The target was a DUF4198 domain-containing protein from Vibrio.

Target sequence: MLIMSVSFMFDFFKPYKLKISPEVNGVIKKQGEPVKNMEVTLLAGLNDYKEVIAFTDRDGRFHFDELIQGLWFKPSALNTNVIGIQITAKFNNHDVLLWSSDSGLSIHDYITNNLKNLECDIESQESEYHFKNRVVEKGADHLVFGVCKLSGFDSKYQEEE

Starting minibinder sequence: DRFVEFVERAIDKEKDIRRLEFYMRRARWLADNADDGREARRYQRVAHRLQRRIFELARERRR

The predicted pose of the binder on its target:
């Protein structure tokens, strides 16, 4: 980041606001026990990604507020714009993927509902979750990747070892 | 598929976030216009890998 004060001022004056992440609440456990003081990073955005860092508490819980991104111009579906959300936890000097999703210009219920209470075992194998597209008939499934236990999916896959 | 093979070979070597974003938009378009669900999922997985790479590079720039 070259100039923080200039970037902050530009965001304040931008006429369009886009929700890029819902509120996130989660818990991280290892072998059934909460993991305290674990660094958790949320990265979200359309083109100018925002980064927020949190740490798990005594109960292994972490929280991120809803995120809003300011835009100078109304985003257009013609440019194939997507909102990316990625949540990682630093474990043994590497990042473990808790959540990775992409969606068009809106945050769908499968994202909001699962990020409301994300339950994660830091040692679990990463899964690929499929949610049927309820916006576009016969549209491609929505994919979410990560180690956490999700609900409301239609199918779930893991790579064989 | 030439596009998927190209991205898989290039993704770890490419450092330009704008170029990676271009590939990601193309993958998303291909997924949206795929003939069946299996083809769509293939392109979605490519788009996901590109997004992960983009975020990895974005985090490196902030450190």
């Amino acid at each position: 980041m070259l100039i923080m004060s200039v970037s902050f001022m530009f965001d304040f004056f931008k006429p369009y606001k886009l929700k890029i992440s819902p509120e996130v609440n989660g818990v991280i456990k290892k072998q059934g026990e909460p993991v305290k003081n674990m660094e958790v990073t949320l990265l979200a955005g359309l083109n100018d990604y925002k980064e927020v860092i949190a740490f798990t508490d005594r109960d292994g819980r972490f929280h991120f507020d809803e995120l809003i991104q300011g835009l100078w111009f109304k985003p257009s579906a013609l440019n194939t714009n997507v909102i990316g959300i990625q949540i990682t936890a630093k474990f043994n000097n590497h990042d473990v993927l808790l959540w990775s999703s992409d969606s068009g210009l809106s945050i769908h219920d499968y994202i909001t509902n699962n990020l409301k209470n994300l339950e994660c075992d830091i040692e679990s194998q990463e899964s690929e979750y499929h949610f049927k597209n309820r916006v576009v008939e016969k549209g491609a499934d929505h994919l979410v990747f990560g180690v956490c236990k999700l609900s409301g999916f239609d199918s779930k896959y893991q790579e064989e070892e | 598929d030439r596009f998927v093979e190209f991205v898989e070979r290039a993704i770890d070597k490419e450092k330009d976030i704008r170029r990676l974003e271009f590939y990601m938009r193309r993958a998303r378009w291909l997924a949206d216009n795929a003939d069946d669900g299996r083809e769509a999922r293939r392109y979605q997985r490519v788009a996901h890998r590109l997004q992960r790479r983009i975020f990895e590079l974005a985090r490196e720039r902030r450190r």

All structures and effects described here were computed, and none was confirmed by experiment.

The first mutant carried E21Q, in helix 2 of the binder, where the glutamate formed a hydrogen bond with target Y49. Predicted affinity rose sharply. The glutamine kept that bond and added one to the backbone of target N47, while binder M24 settled against target V82. An amide can donate hydrogen bonds as well as accept them, which probably suited this target loop better than a carboxylate did. The mutant became the parent sequence.

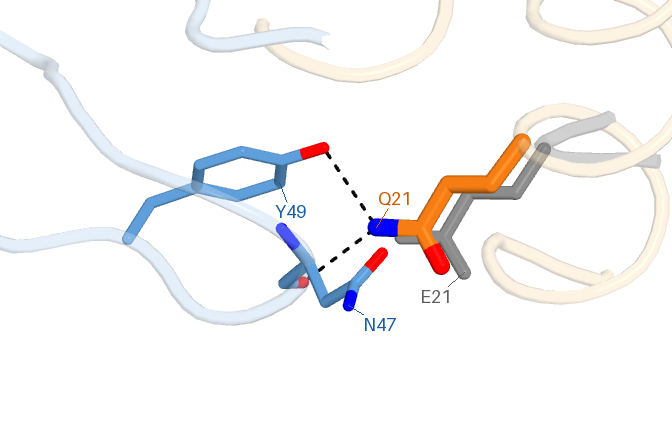
E21Q beside target N47 and Y49, with the old side chain in gray, the new one in orange and target residues in blue. The close-ups each come from a single predicted structure, whose polar contacts are dashed; the text follows the consensus of the predictions, so the two can differ.

M24Y replaced the helix 2 methionine that now rested on target V82. The mutant ranked worse than the parent sequence. Tyrosine retained the valine contact and hydrogen-bonded to target D102, but binder R25 and R28 drew away from target T80, and binder F55 from target G84. Accommodating the rigid ring may have cost more than the new contacts returned.

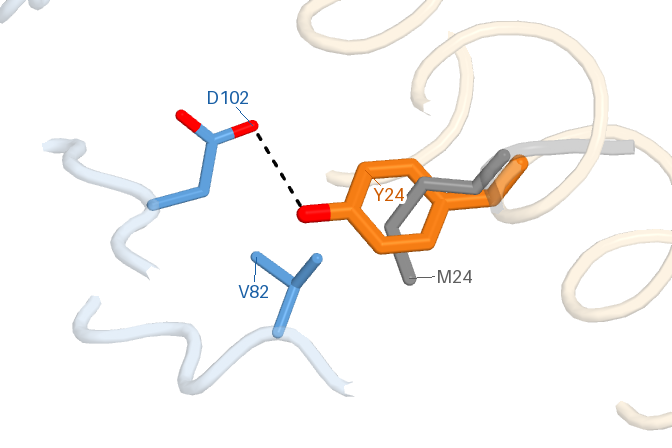
M24Y with target V82 and D102.

The neighboring binder residue, R25, hydrogen-bonded to target N47 and lay against target T80. Substitution R25T brought a large predicted loss. Threonine still touched T80 but made no bond to N47, suggesting that a short, branched side chain was a poor replacement for a long, flexible, polar one between these loops.

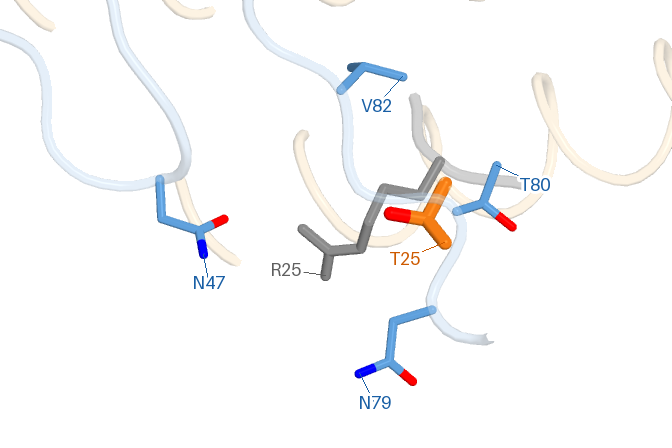
R25T among target N47, N79, T80 and V82.

In helix 3, F55L altered a phenylalanine nestled among target L43, Y49, G84 and Q86. Predicted binding was greatly reduced. Leucine reached L43 and Q86 but not Y49 or G84. Glycine leaves an open patch on the face of a strand, and a broad, flat ring probably covered it as leucine could not.

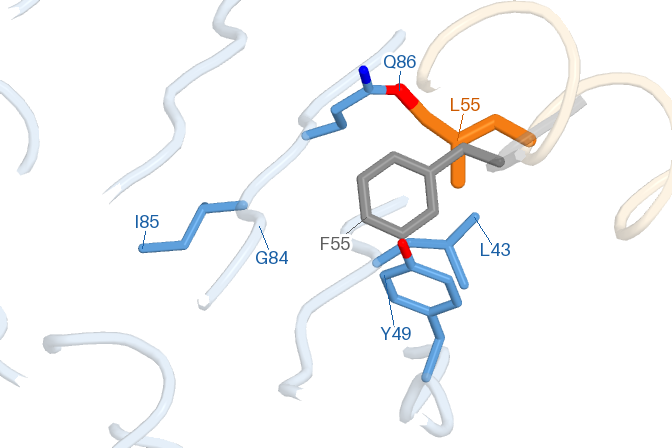
F55L with target L43, Y49, G84, I85 and Q86.

R25Q returned to the binder arginine that spanned target N47 and T80. This mutant ranked about level with the parent sequence and was not carried forward. Glutamine preserved both interactions, so a flexible polar side chain appeared sufficient even without a positive charge.

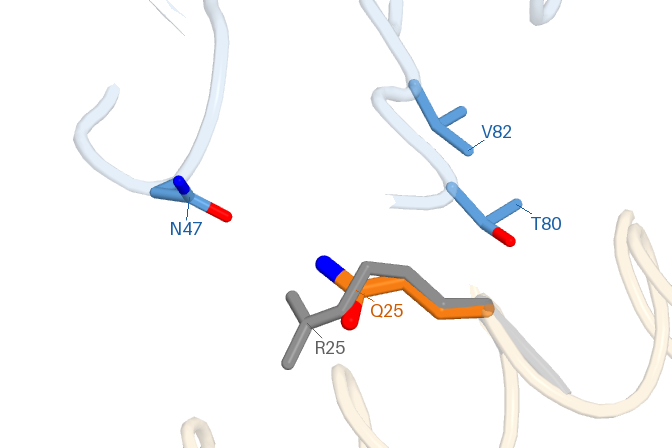
R25Q near target N47, T80 and V82.

F55Y added a hydroxyl to the binder ring lying on target L43, Y49, G84 and Q86. Predicted affinity fell steeply. Like leucine, tyrosine lost Y49 and G84, and helix 2 also gave up contacts, including the bond from binder Q21 to target Y49. The hydroxyl may have lacked room or a polar partner, unseating the ring.

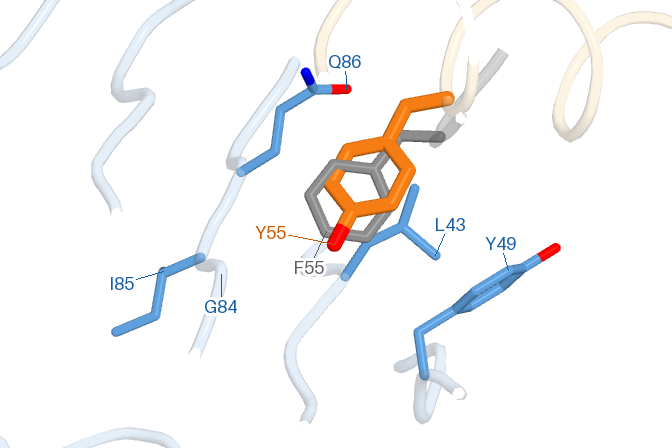
F55Y amid target L43, Y49, G84, I85 and Q86.

Binder Q51, in helix 3, only grazed target Y49, V82 and G84. The Q51E mutant scored far below the parent sequence. Its carboxylate sat close to that of target D102, and binder M24 lost contact with target V82. Because glutamate and glutamine are nearly the same shape, charge repulsion was the likely cause.

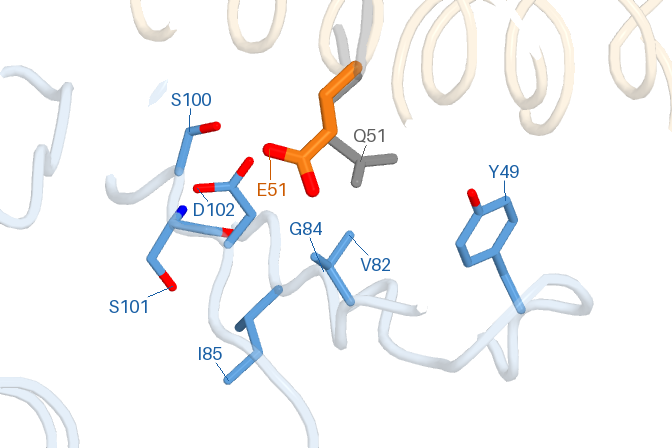
Q51E and its target surroundings, including Y49, V82, G84 and D102.

H48Q exchanged a helix 3 histidine that hydrogen-bonded to target S100 and leaned on target F145. Predicted binding was essentially unchanged, and histidine was retained. Glutamine reproduced both interactions and also bonded to the backbone of target S100 and L143. Its amide seemed an adequate stand-in for the imidazole, although the extra bonds brought no evident benefit.

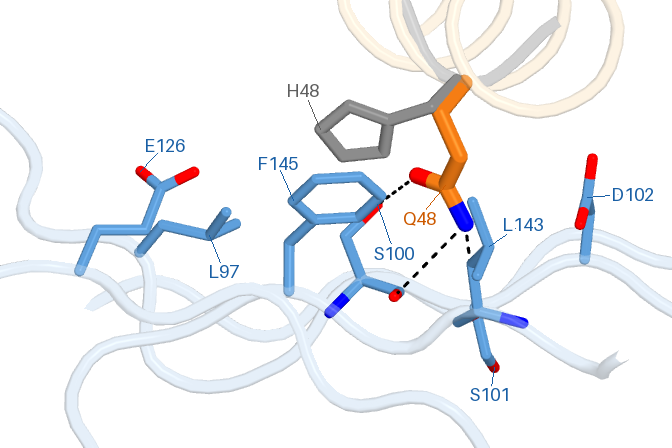
H48Q with nearby target residues, including S100, L143 and F145.

With H48V, a small nonpolar side chain took the place of the same histidine beside target S100 and F145. The result was a large predicted loss. Valine touched F145 but could not bond to S100, and binder R45 no longer packed against target E128. Comparison with glutamine suggested that position 48 needed a polar group able to reach the target strand.

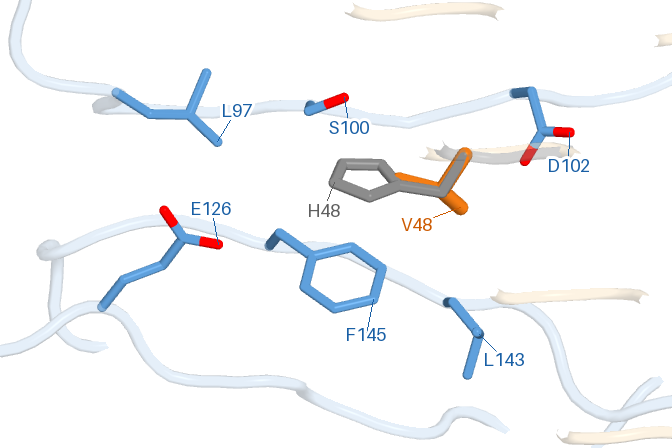
H48V with nearby target residues, including S100, D102 and F145.

R25L put an aliphatic side chain where the binder arginine met target N47 and T80. The mutant ranked far worse. Leucine kept only T80, and the losses spread along helix 2: binder Q21 parted from the target N47 backbone, binder M24 from target V82, and binder R28 from target T80. A flexible polar residue here may have helped to seat the whole helix.

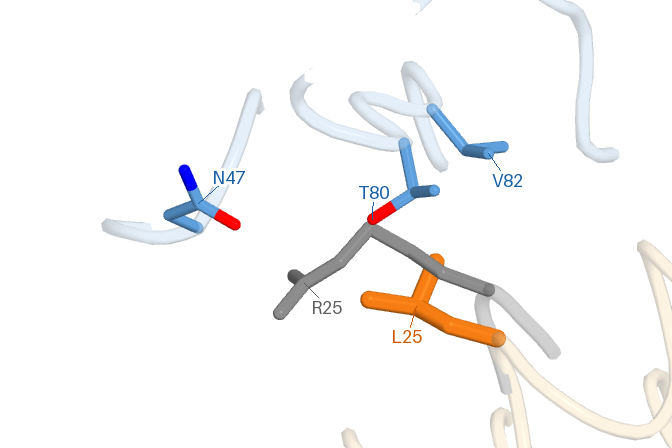
R25L beside target N47, T80 and V82.

F55W enlarged the binder ring that contacted target L43, Y49, G84 and Q86. Predicted affinity hardly moved, and phenylalanine stayed. Tryptophan held all these partners, extended to target A44 and G45, and hydrogen-bonded to the target N47 backbone. The binder shifted, however, and its Q21 lost the bonds to N47 and Y49 while its M24 left target V82. Gains and losses apparently cancelled.

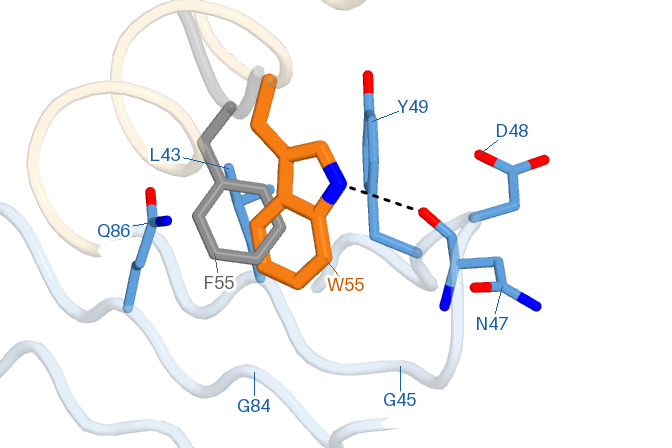
F55W with target L43, G45, N47, D48, Y49, G84 and Q86.

In R25F, an aromatic ring replaced the binder arginine adjoining target N47 and T80. Predicted binding was strongly reduced. Phenylalanine lay on T80 with no bond to N47, while binder M24 and R28 lost their packing on target V82 and T80, respectively. Nonpolar bulk again seemed ill suited to these loops.

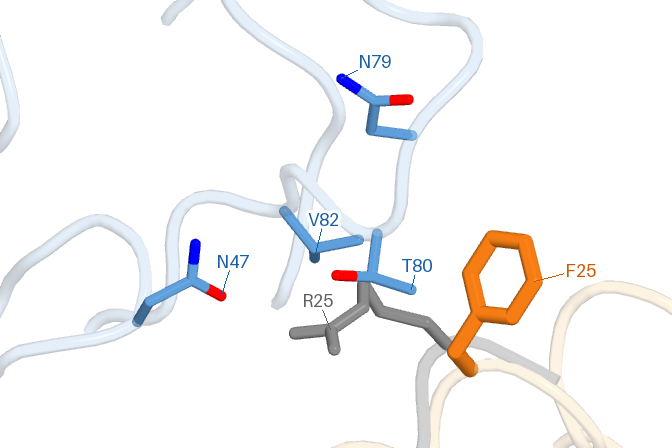
R25F among target N47, N79, T80 and V82.

R59Q changed an arginine late in helix 3 that touched target L43, hydrogen-bonded to target Q86 and formed a salt bridge with target D95. The mutant scored above the parent sequence. Glutamine kept only the L43 contact, but binder Q51 now packed against target G84 and bonded to target S100 and the S101 backbone. Releasing the arginine's polar ties may have let the middle of the helix settle more closely. E21Q/R59Q became the parent sequence.

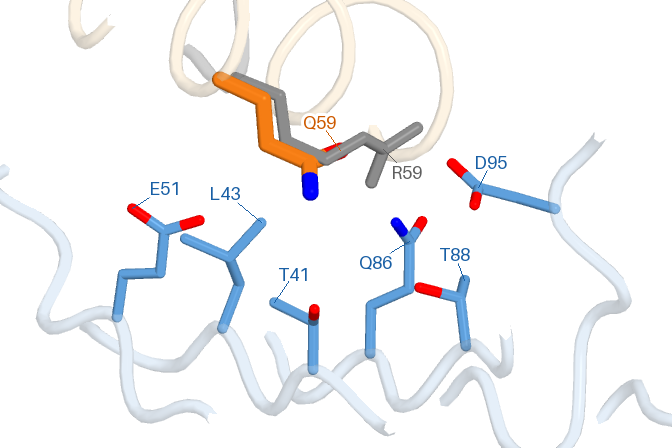
R59Q with target T41, L43, E51, Q86, T88 and D95.

Binder R52, also in helix 3, rested on target L97 and paired with the charge of target E126. R52I left predicted binding about the same and was not adopted. Isoleucine maintained the L97 contact, while binder M24 gained contact with target D102 and binder Q51 bonded to the target I85 backbone. The salt bridge therefore appeared dispensable.

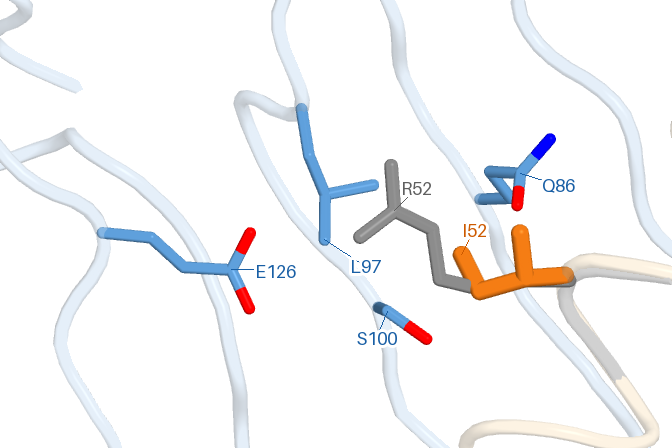
R52I near target Q86, L97, S100 and E126.

A31E lengthened a helix 2 alanine that just brushed target A140. Predicted affinity fell. Glutamate engaged A140 no more closely, and binder R28 lost its packing on target T80 and its bond to the target D102 backbone, although binder R41 gained a salt bridge with target D141. The cost seemed indirect, since the contacts of residue 31 itself did not explain it.

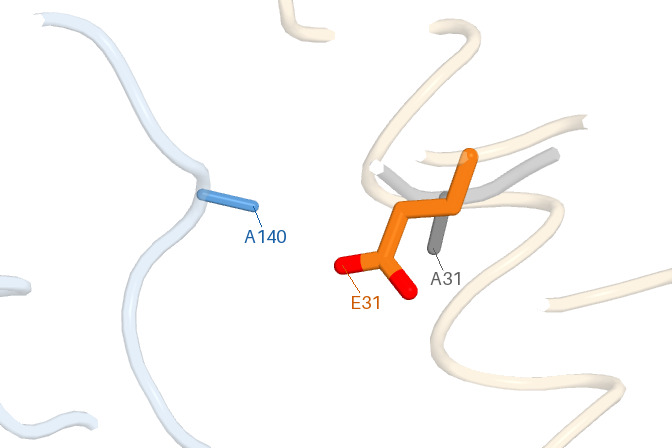
A31E beside target A140.

R52F placed a ring where the binder arginine met target L97 and E126. This mutant ranked far worse than the parent sequence. Phenylalanine left both partners for target Q86. Binder Q51 lost its bonds to target S100 and S101, as did binder R28 to the target D102 backbone, and these more distant losses may have accounted for the decline.

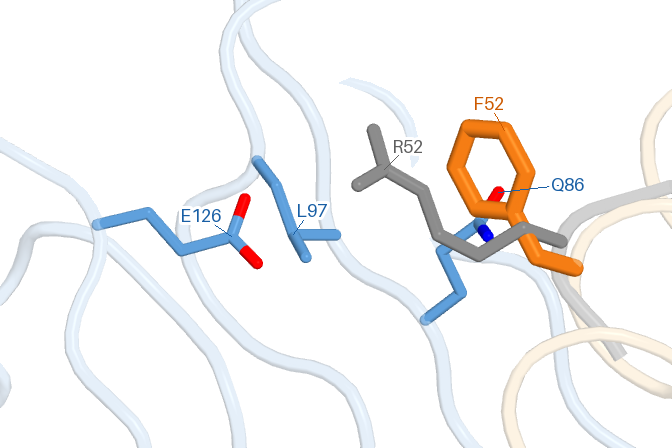
R52F with target Q86, L97 and E126.

R25Y was made at a binder arginine that, in the current parent sequence, packed only against target T80. A large predicted loss followed. Tyrosine touched target T80 and V82 and even bonded to target N47, but binder M24 lost V82, binder R28 the target D102 backbone, and binder Q51 target G84. A bond to N47 was thus not enough, probably because the ring displaced its neighbors.

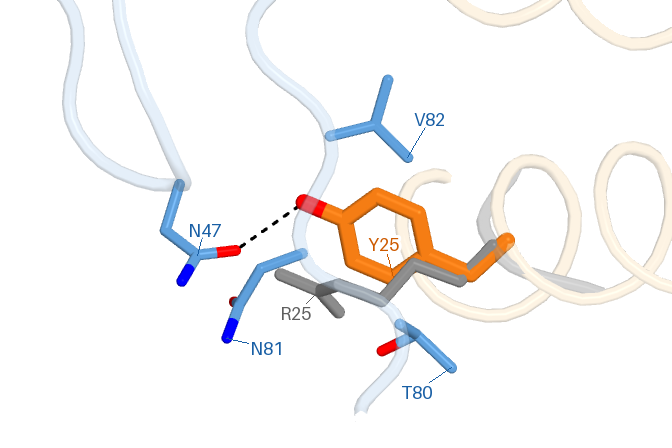
R25Y among target N47, T80, N81 and V82.

R52Y introduced tyrosine in place of the binder arginine contacting target L97 and E126. There was no appreciable predicted gain or loss, and arginine was kept. Like phenylalanine, tyrosine packed on target Q86 instead, but the hydrogen bonds of binder Q51 and R28 survived. Preserving those bonds seemed to matter more than the partner of residue 52, although the contacts did not reveal why the two rings differed.

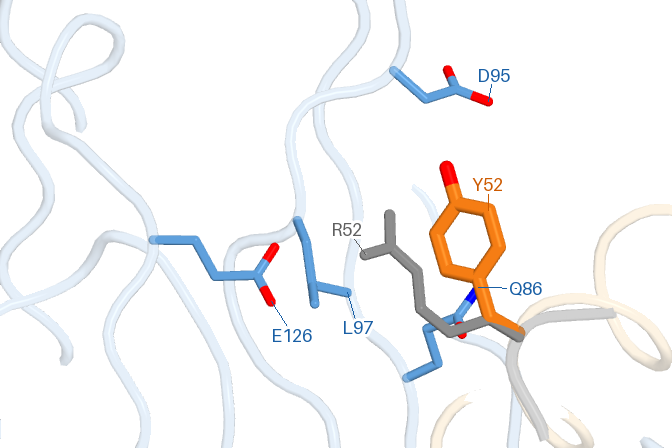
R52Y with target Q86, D95, L97 and E126.

The best design was E21Q/R59Q, which ranked far better than the starting minibinder and had a confidently predicted interface.

Final sequence: DRFVEFVERAIDKEKDIRRLQFYMRRARWLADNADDGREARRYQRVAHRLQRRIFELAQERRR

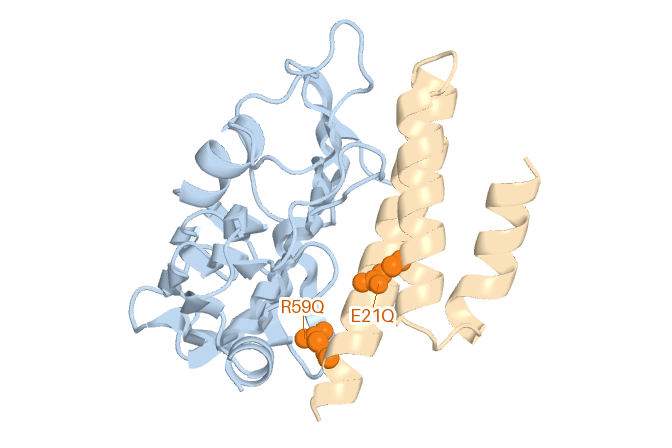
The final complex, with the target in pale blue, the binder in pale orange and the side chains changed by E21Q/R59Q as orange spheres.

Against this target, the predictions favored a binder whose helix 2 met the target loops with flexible side chains: glutamine at 21 for target N47 and Y49, methionine at 24 for target V82, and arginine or glutamine at 25 beside target T80. In helix 3 they favored histidine or glutamine at 48 to bond with target S100, neutral glutamine at 51, phenylalanine or tryptophan at 55 to cover target Y49 and G84, and glutamine over arginine at 59. Binder position 52 accepted arginine, isoleucine or tyrosine. Binder R28, R41, Q44, R45, I54 and R62 completed the modelled interface but were never varied. The binder substitutions to avoid, by these predictions, were glutamate at 31 or 51, tyrosine at 24, short, nonpolar or aromatic residues at 25, valine at 48, phenylalanine at 52, and leucine or tyrosine at 55.